# Recognizing an exposed tryptophan: a minibinder against 5-formyltetrahydrofolate cyclo-ligase

The target is 5-formyltetrahydrofolate cyclo-ligase from Cohnella, an enzyme of folate metabolism; the sequence shown may be one domain of it. The binder is a three-helix minibinder of 71 residues. Everything here is computed: no binder was made or tested, and both the structures and the effects on binding are predictions.

Target sequence: MDSHADGMDKSEWRRRMAAARDAVPLETRVQWSERLCRNVESEILAPLRSRLGRQLTLCAYGAFRSEADPLPLARSCWRLGDTVAAPRMSNGSMELRVVRSPGDWRPGRWGVPEPDPSSTDALPVTHAPDVVLVPGLAFHPDGSRLGYGGGYYDRFYAAQRALGHEEIYWIGFAWSIQLTERPLPREPHDLRLDALVTEETVIWWSGGGQ

Starting design: MTDKELVKEGKRLRYEIIDMAREGTLTIEDVKERIKRLEGLIAEVKSEPHKKILKEIKKILEQGLEEMEAQ

The site centers on W110 of the target, in a loop beside strand residues R109, G111 and V112. F64 and R65 lie in one neighboring loop, Y148 and G150 in another, and the target's own R14 comes from a helix.

The starting binder covers W110 with I17 and I18 from helix 1, L26 from the following loop, V31 from helix 2, and I60 and M68 from helix 3. Around this greasy center, Y15 lies against F64 and R65, R22 against Y148, and E23 and E67 form salt bridges with the target's R14 and R109. Each mutant below is compared with the reference, the best design so far, which at first is this one.

## G64H

G64 sits in helix 3 of the binder, where it makes only light contact with the target's W110. The change puts an imidazole ring where there was no side chain.

With G64H in place, the binder plausibly binds the target much worse, and the reference stands. The model finds no placement of this mutant it can trust, so there are no new contacts to read. A likely reason is size: a ring may not fit so close to W110.

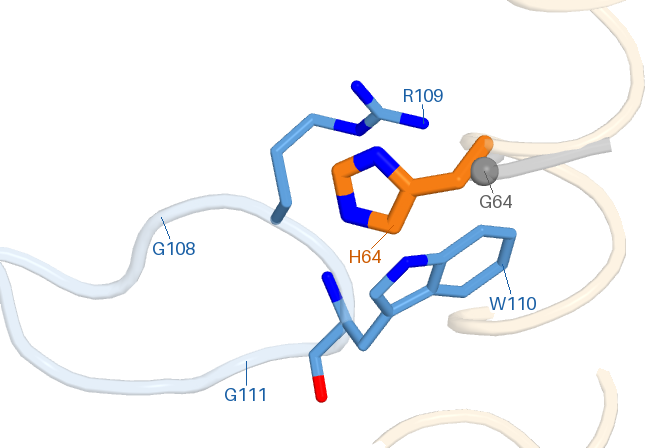
Close-up of G64H, with the old side chain in gray, the new one in orange and the target's R109, W110 and G111 in blue. The close-ups each come from a single predicted structure, whose polar contacts are dashed; the description keeps to bonds found in a majority of the models.

## R22K/V31D

Two changes come together. R22, in helix 1, lies against the target's Y148 and shares a backbone-to-backbone hydrogen bond with G150. V31, in helix 2, rests on W110.

With R22K/V31D, predicted binding comes out far weaker than for the reference, which is kept. Again the modelled complex is too uncertain to show where K22 and D31 would lie. An acid facing the aromatic W110 is a poor exchange for valine and may be part of the trouble, but the pair cannot be separated.

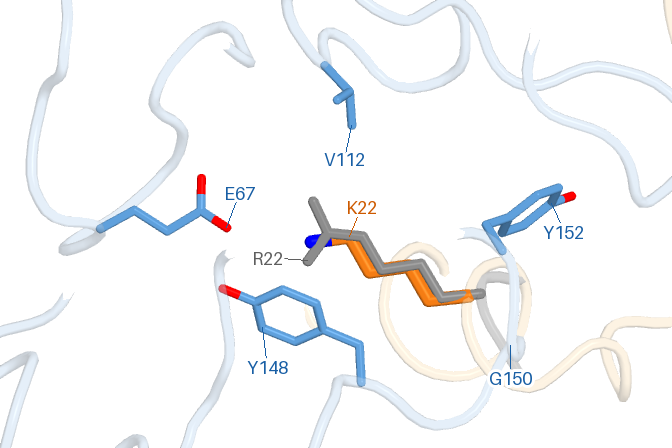
Close-up of R22K, drawn with the target's Y148, G150 and Y152.

## E67T

E67, in helix 3, forms a salt bridge with the target's R109. Threonine is shorter and uncharged.

Following E67T, this binder is predicted to bind the target about as strongly as before. It is not carried forward, so E67 stays. T67 makes no lasting contact with the target, which suggests that the salt bridge adds little to the predicted affinity.

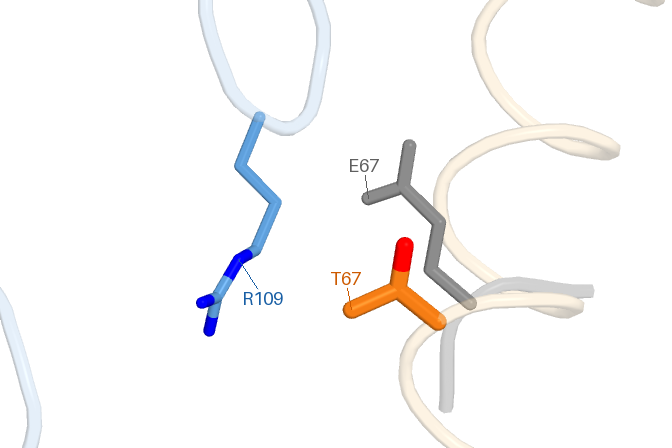
Close-up of E67T, drawn with the target's R109.

## A21I

A21, in helix 1, just reaches W110 of the target. Isoleucine adds a branched, greasy side chain.

Per the model, A21I probably impairs recognition of the target severely, and the reference is unchanged. The mutant has no reliable predicted placement. The extra bulk is the likely problem, since little space seems to be free between this helix and the target.

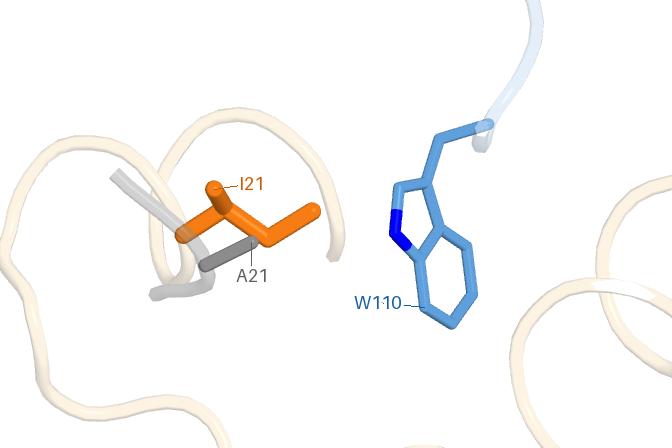
Close-up of A21I, drawn with the target's W110.

## I60Y/G64K

Both changes are in helix 3. I60 lies against W110 of the target, and G64 touches the same residue lightly.

After I60Y/G64K, the binder is expected to show a large loss in affinity relative to the reference, which remains in place. No trustworthy pose emerges for Y60 or K64. G64H alone had a similar predicted effect, so a side chain at 64 could be enough to explain this; what Y60 contributes is unknown.

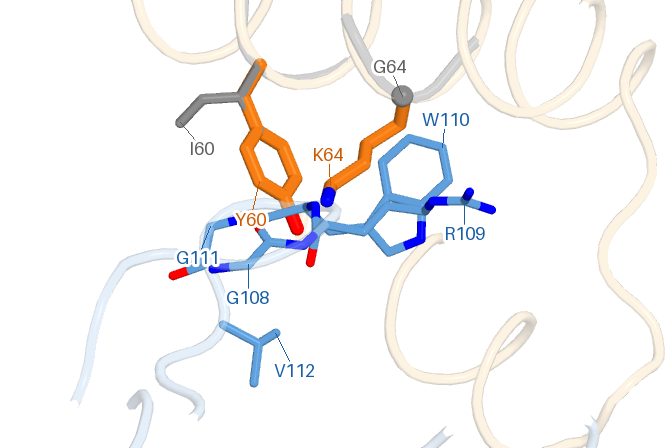
Close-up of I60Y/G64K, laid onto the earlier design's pose, with the target's R109, W110 and V112.

## I18V/R22Y

I18, in helix 1, touches the target's F64, W110 and V112. One turn further along, R22 lies against Y148 and keeps its backbone hydrogen bond with G150. The mutant trims the first side chain and makes the second aromatic.

Given I18V/R22Y, the variant is expected to surpass the reference in binding the target, and it becomes the new reference. V18 and Y22 meet the same target residues as their predecessors. Tyrosine may suit the aromatic Y148 better than arginine does, though neither change was tried alone.

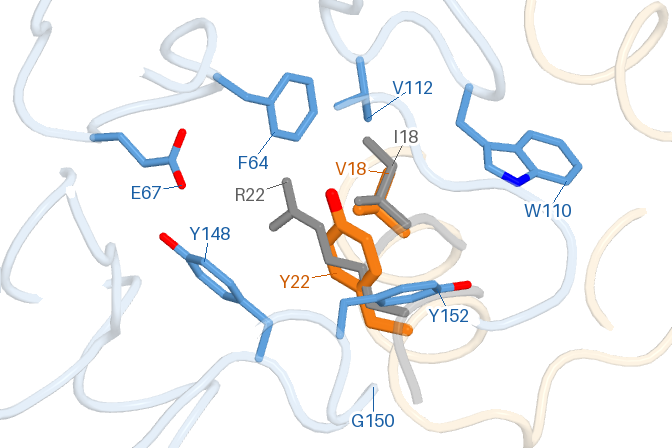
Close-up of I18V/R22Y, drawn with the target's F64, W110, V112, Y148 and G150.

## Y22F/V31I

Y22 of the binder now lies against the target's Y148, with the backbone hydrogen bond to G150 intact. V31 rests on W110. This mutant removes the tyrosine's hydroxyl and slightly enlarges the valine.

With Y22F/V31I in place, the binder plausibly binds the target worse, so Y22 and V31 are retained. F22 and I31 touch the same target residues as before, and the contacts do not explain the drop. The missing hydroxyl and the added bulk are both candidates.

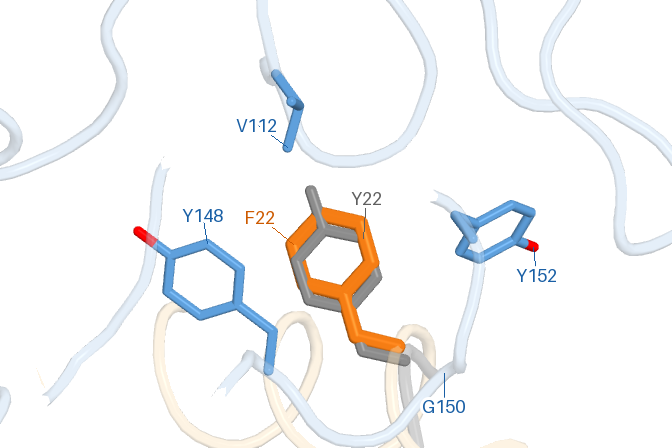
Close-up of Y22F, drawn with the target's Y148, G150 and Y152.

## R12M

R12, near the start of helix 1, has no steady contact with the target. Methionine replaces its charge with a flexible, greasy side chain.

With R12M, predicted binding comes out stronger than for the reference, and M12 is carried forward. The new side chain lightly touches the target's D22 and R65. Removing a positive charge near R65 may help, but such slim contacts leave the reason uncertain.

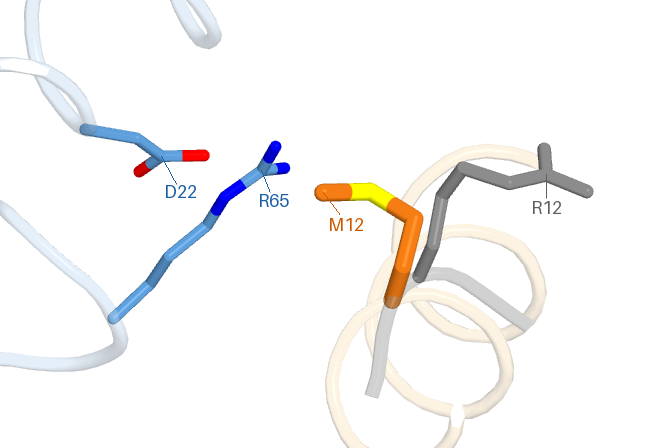
Close-up of R12M, drawn with the target's D22 and R65.

## A21L/E23Y

A21 touches W110 lightly. E23, two residues along helix 1, hydrogen-bonds to the target's S11 and forms a salt bridge with the target's R14.

Following A21L/E23Y, this binder is predicted to bind the target far more weakly, and the reference holds. L21 makes light contact with W110 and Y152. Y23 hydrogen-bonds to the target's R14 and also lies against Y148 and G149. Elsewhere, the binder's R14 gains a hydrogen bond to the backbone of W110 and L61 gains contact with that residue, while V18 loses W110 and E67 loses its salt bridge. Giving up the acid opposite the target's R14 is a plausible cost, though bulk at 21 may matter as much.

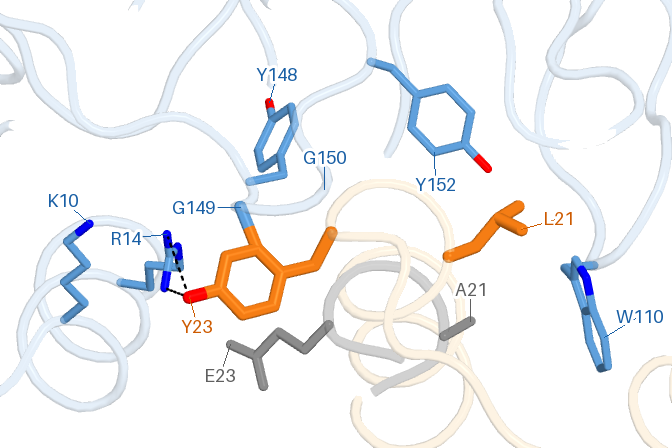
Close-up of A21L/E23Y, drawn with the target's R14, W110, Y148, G149 and Y152.

## Y15E/I17Y

Y15, in helix 1, lies against F64 and R65 of the target, while I17 lies against W110. Here an acid replaces the aromatic residue, and a tyrosine replaces the isoleucine.

Per the model, Y15E/I17Y probably impairs recognition of the target severely, and neither change is kept. The predicted complex is too unsure to assign contacts to E15 or Y17. Glutamate cannot offer F64 an aromatic surface, which may account for part of the loss; the share due to Y17 is unresolved.

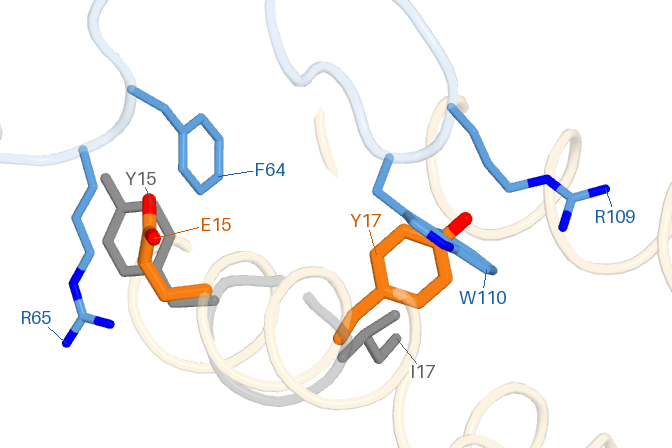
Close-up of Y15E/I17Y, laid onto the earlier design's pose, with the target's F64, R65 and W110.

## V18W

V18 sits in the middle of helix 1, in contact with the target's F64, W110 and V112. Tryptophan is far larger.

After V18W, the binder is expected to show a large loss in affinity relative to the reference, so V18 stays. W18 reaches F64, V112 and Y148 but no longer W110. Y22 gains contact with G150, and E23 with G149. The indole is probably too big for this spot, and the added contacts do not make up for it.

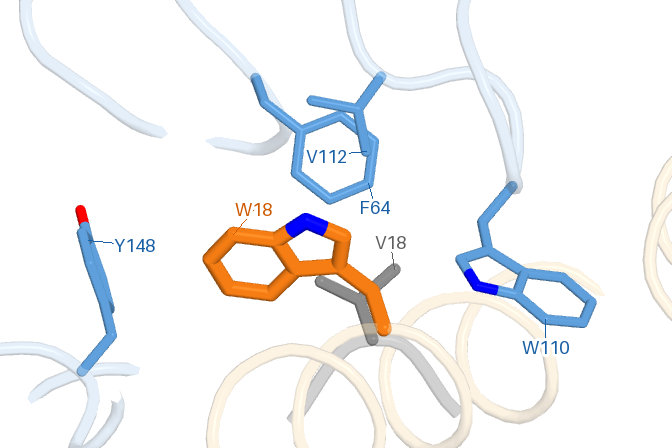
Close-up of V18W, drawn with the target's F64, W110, V112 and Y148.

## Y22P

In the reference, the ring of Y22 lies against both Y148 and Y152 of the target. Proline takes that ring away.

Given Y22P, the variant is expected to fall far short of the reference in binding the target, and Y22 is retained. P22 only grazes Y148, G149 and G150. The lost aromatic contact is a likely cause, and proline is also a poor fit within a helix.

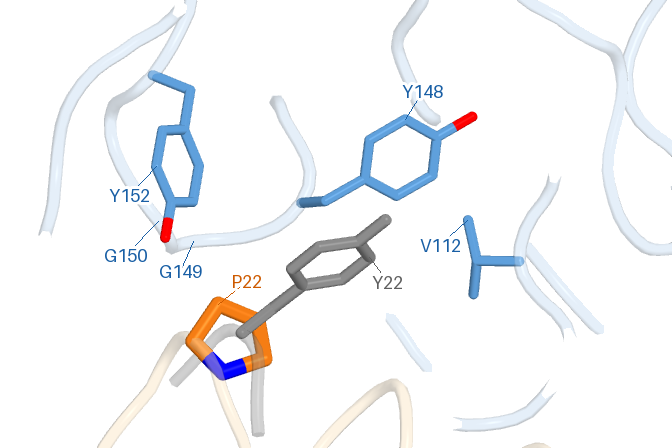
Close-up of Y22P, drawn with the target's Y148, G149, G150 and Y152.

## G64A/L65F

G64 and L65 are neighbors in helix 3, and each makes slight contact with W110 of the target. The mutant adds a methyl group at one and an aromatic ring at the other.

With G64A/L65F in place, the binder plausibly binds the target much worse, and the reference is kept. A64 now rests firmly on W110, F65 still only brushes it, and L61 joins them. More contact with W110 accompanies a worse prediction, so the contacts do not explain the result.

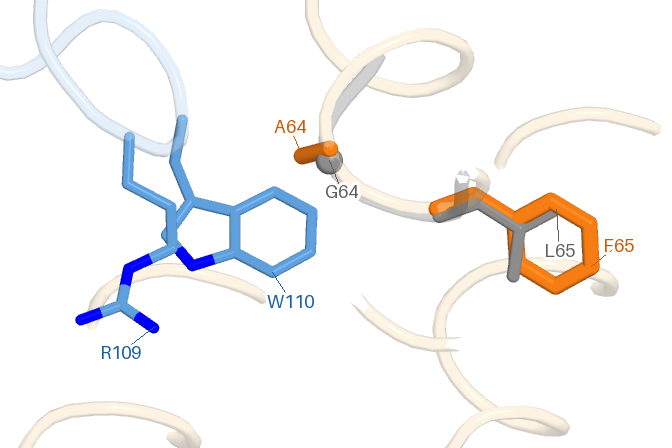
Close-up of G64A/L65F, drawn with the target's R109 and W110.

## Y15W

Y15 lies against the target's F64 and R65. Tryptophan keeps the aromatic character but is larger and lacks the hydroxyl.

With Y15W, predicted binding comes out far weaker than for the reference, and Y15 remains. W15 still meets F64 and R65, but Y22 loses its contact with Y152. The larger ring may fit less well here, at a cost further along the helix.

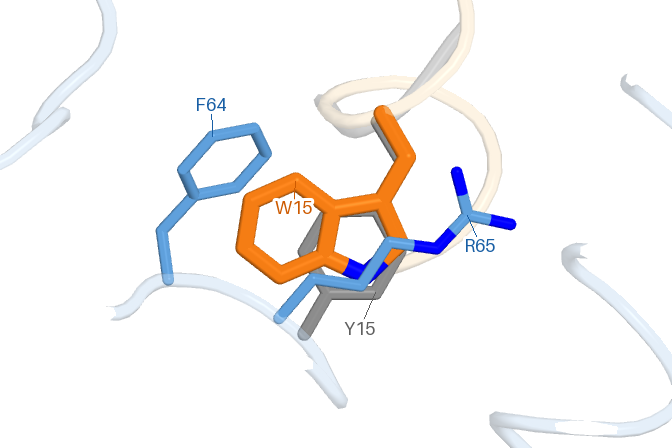
Close-up of Y15W, drawn with the target's F64 and R65.

## R14Q/I17V

The binder's R14, in helix 1, makes only light contact with the target's F64, W110 and G111. I17 lies against W110. The mutant replaces a charged side chain with a neutral amide and trims the isoleucine.

Following R14Q/I17V, this binder is predicted to bind the target more strongly, and both changes are carried forward. Q14 lies against F64, and its side chain hydrogen-bonds to the backbone of W110. V17 keeps its hold on W110, and L61 now reaches that residue too. A neutral polar side chain may suit this spot better than a charged one, but the pair was not split.

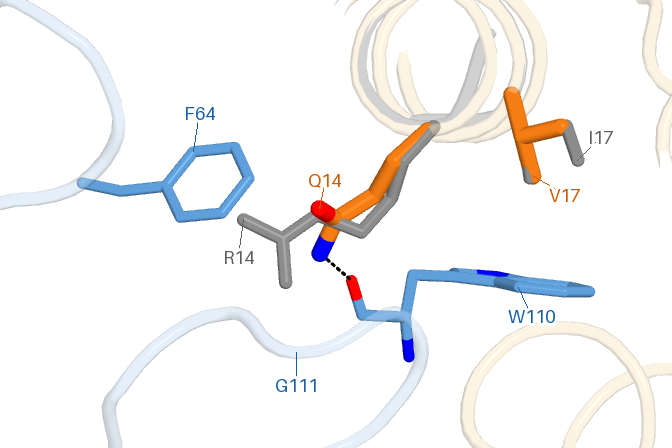
Close-up of R14Q/I17V, drawn with the target's F64, W110 and G111.

## The final design

The last mutant is the best overall. It carries R12M, R14Q, I17V, I18V and R22Y, and it is predicted to bind far better than the starting design, with a confidently modelled interface.

Final design: MTDKELVKEGKMLQYEVVDMAYEGTLTIEDVKERIKRLEGLIAEVKSEPHKKILKEIKKILEQGLEEMEAQ

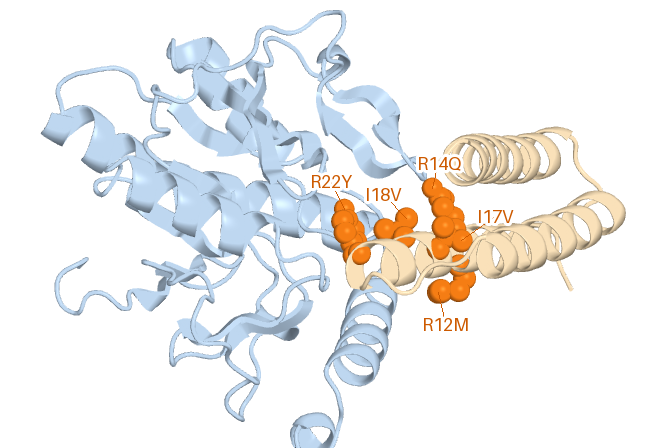
The whole final complex, with the target in pale blue, the binder in pale orange and the side chains that differ from the start as orange spheres.

## What this target wants from a binder

The predictions favor a greasy enclosure around W110. V17, V18, L26, V31, I60, L61 and M68 supply it in the final design. Modest side chains serve well on helix 1: tryptophan at 18 is predicted to be far worse, while valine at 17 and 18 appears only in improved pairs.

Aromatic residues suit the edges. Tyrosine at 15 faces F64 and R65, and neither tryptophan nor, in a pair, glutamate is predicted to replace it. Tyrosine at 22 faces Y148 and Y152; proline there is strongly disfavored, and phenylalanine fared worse alongside V31I.

Polar groups belong at the rim. The final design has glutamine at 14 bonding to the backbone of W110, and E23 paired with the target's R14. The salt bridge from E67 to R109 looks dispensable.

The clearest thing to avoid is bulk where the helices run close to the target. Isoleucine at 21 and histidine at 64 are each predicted to be very damaging alone, and the paired changes at those positions fared no better. Added contact with W110 is therefore not a reliable guide by itself: what the predictions reward is a side chain that fits.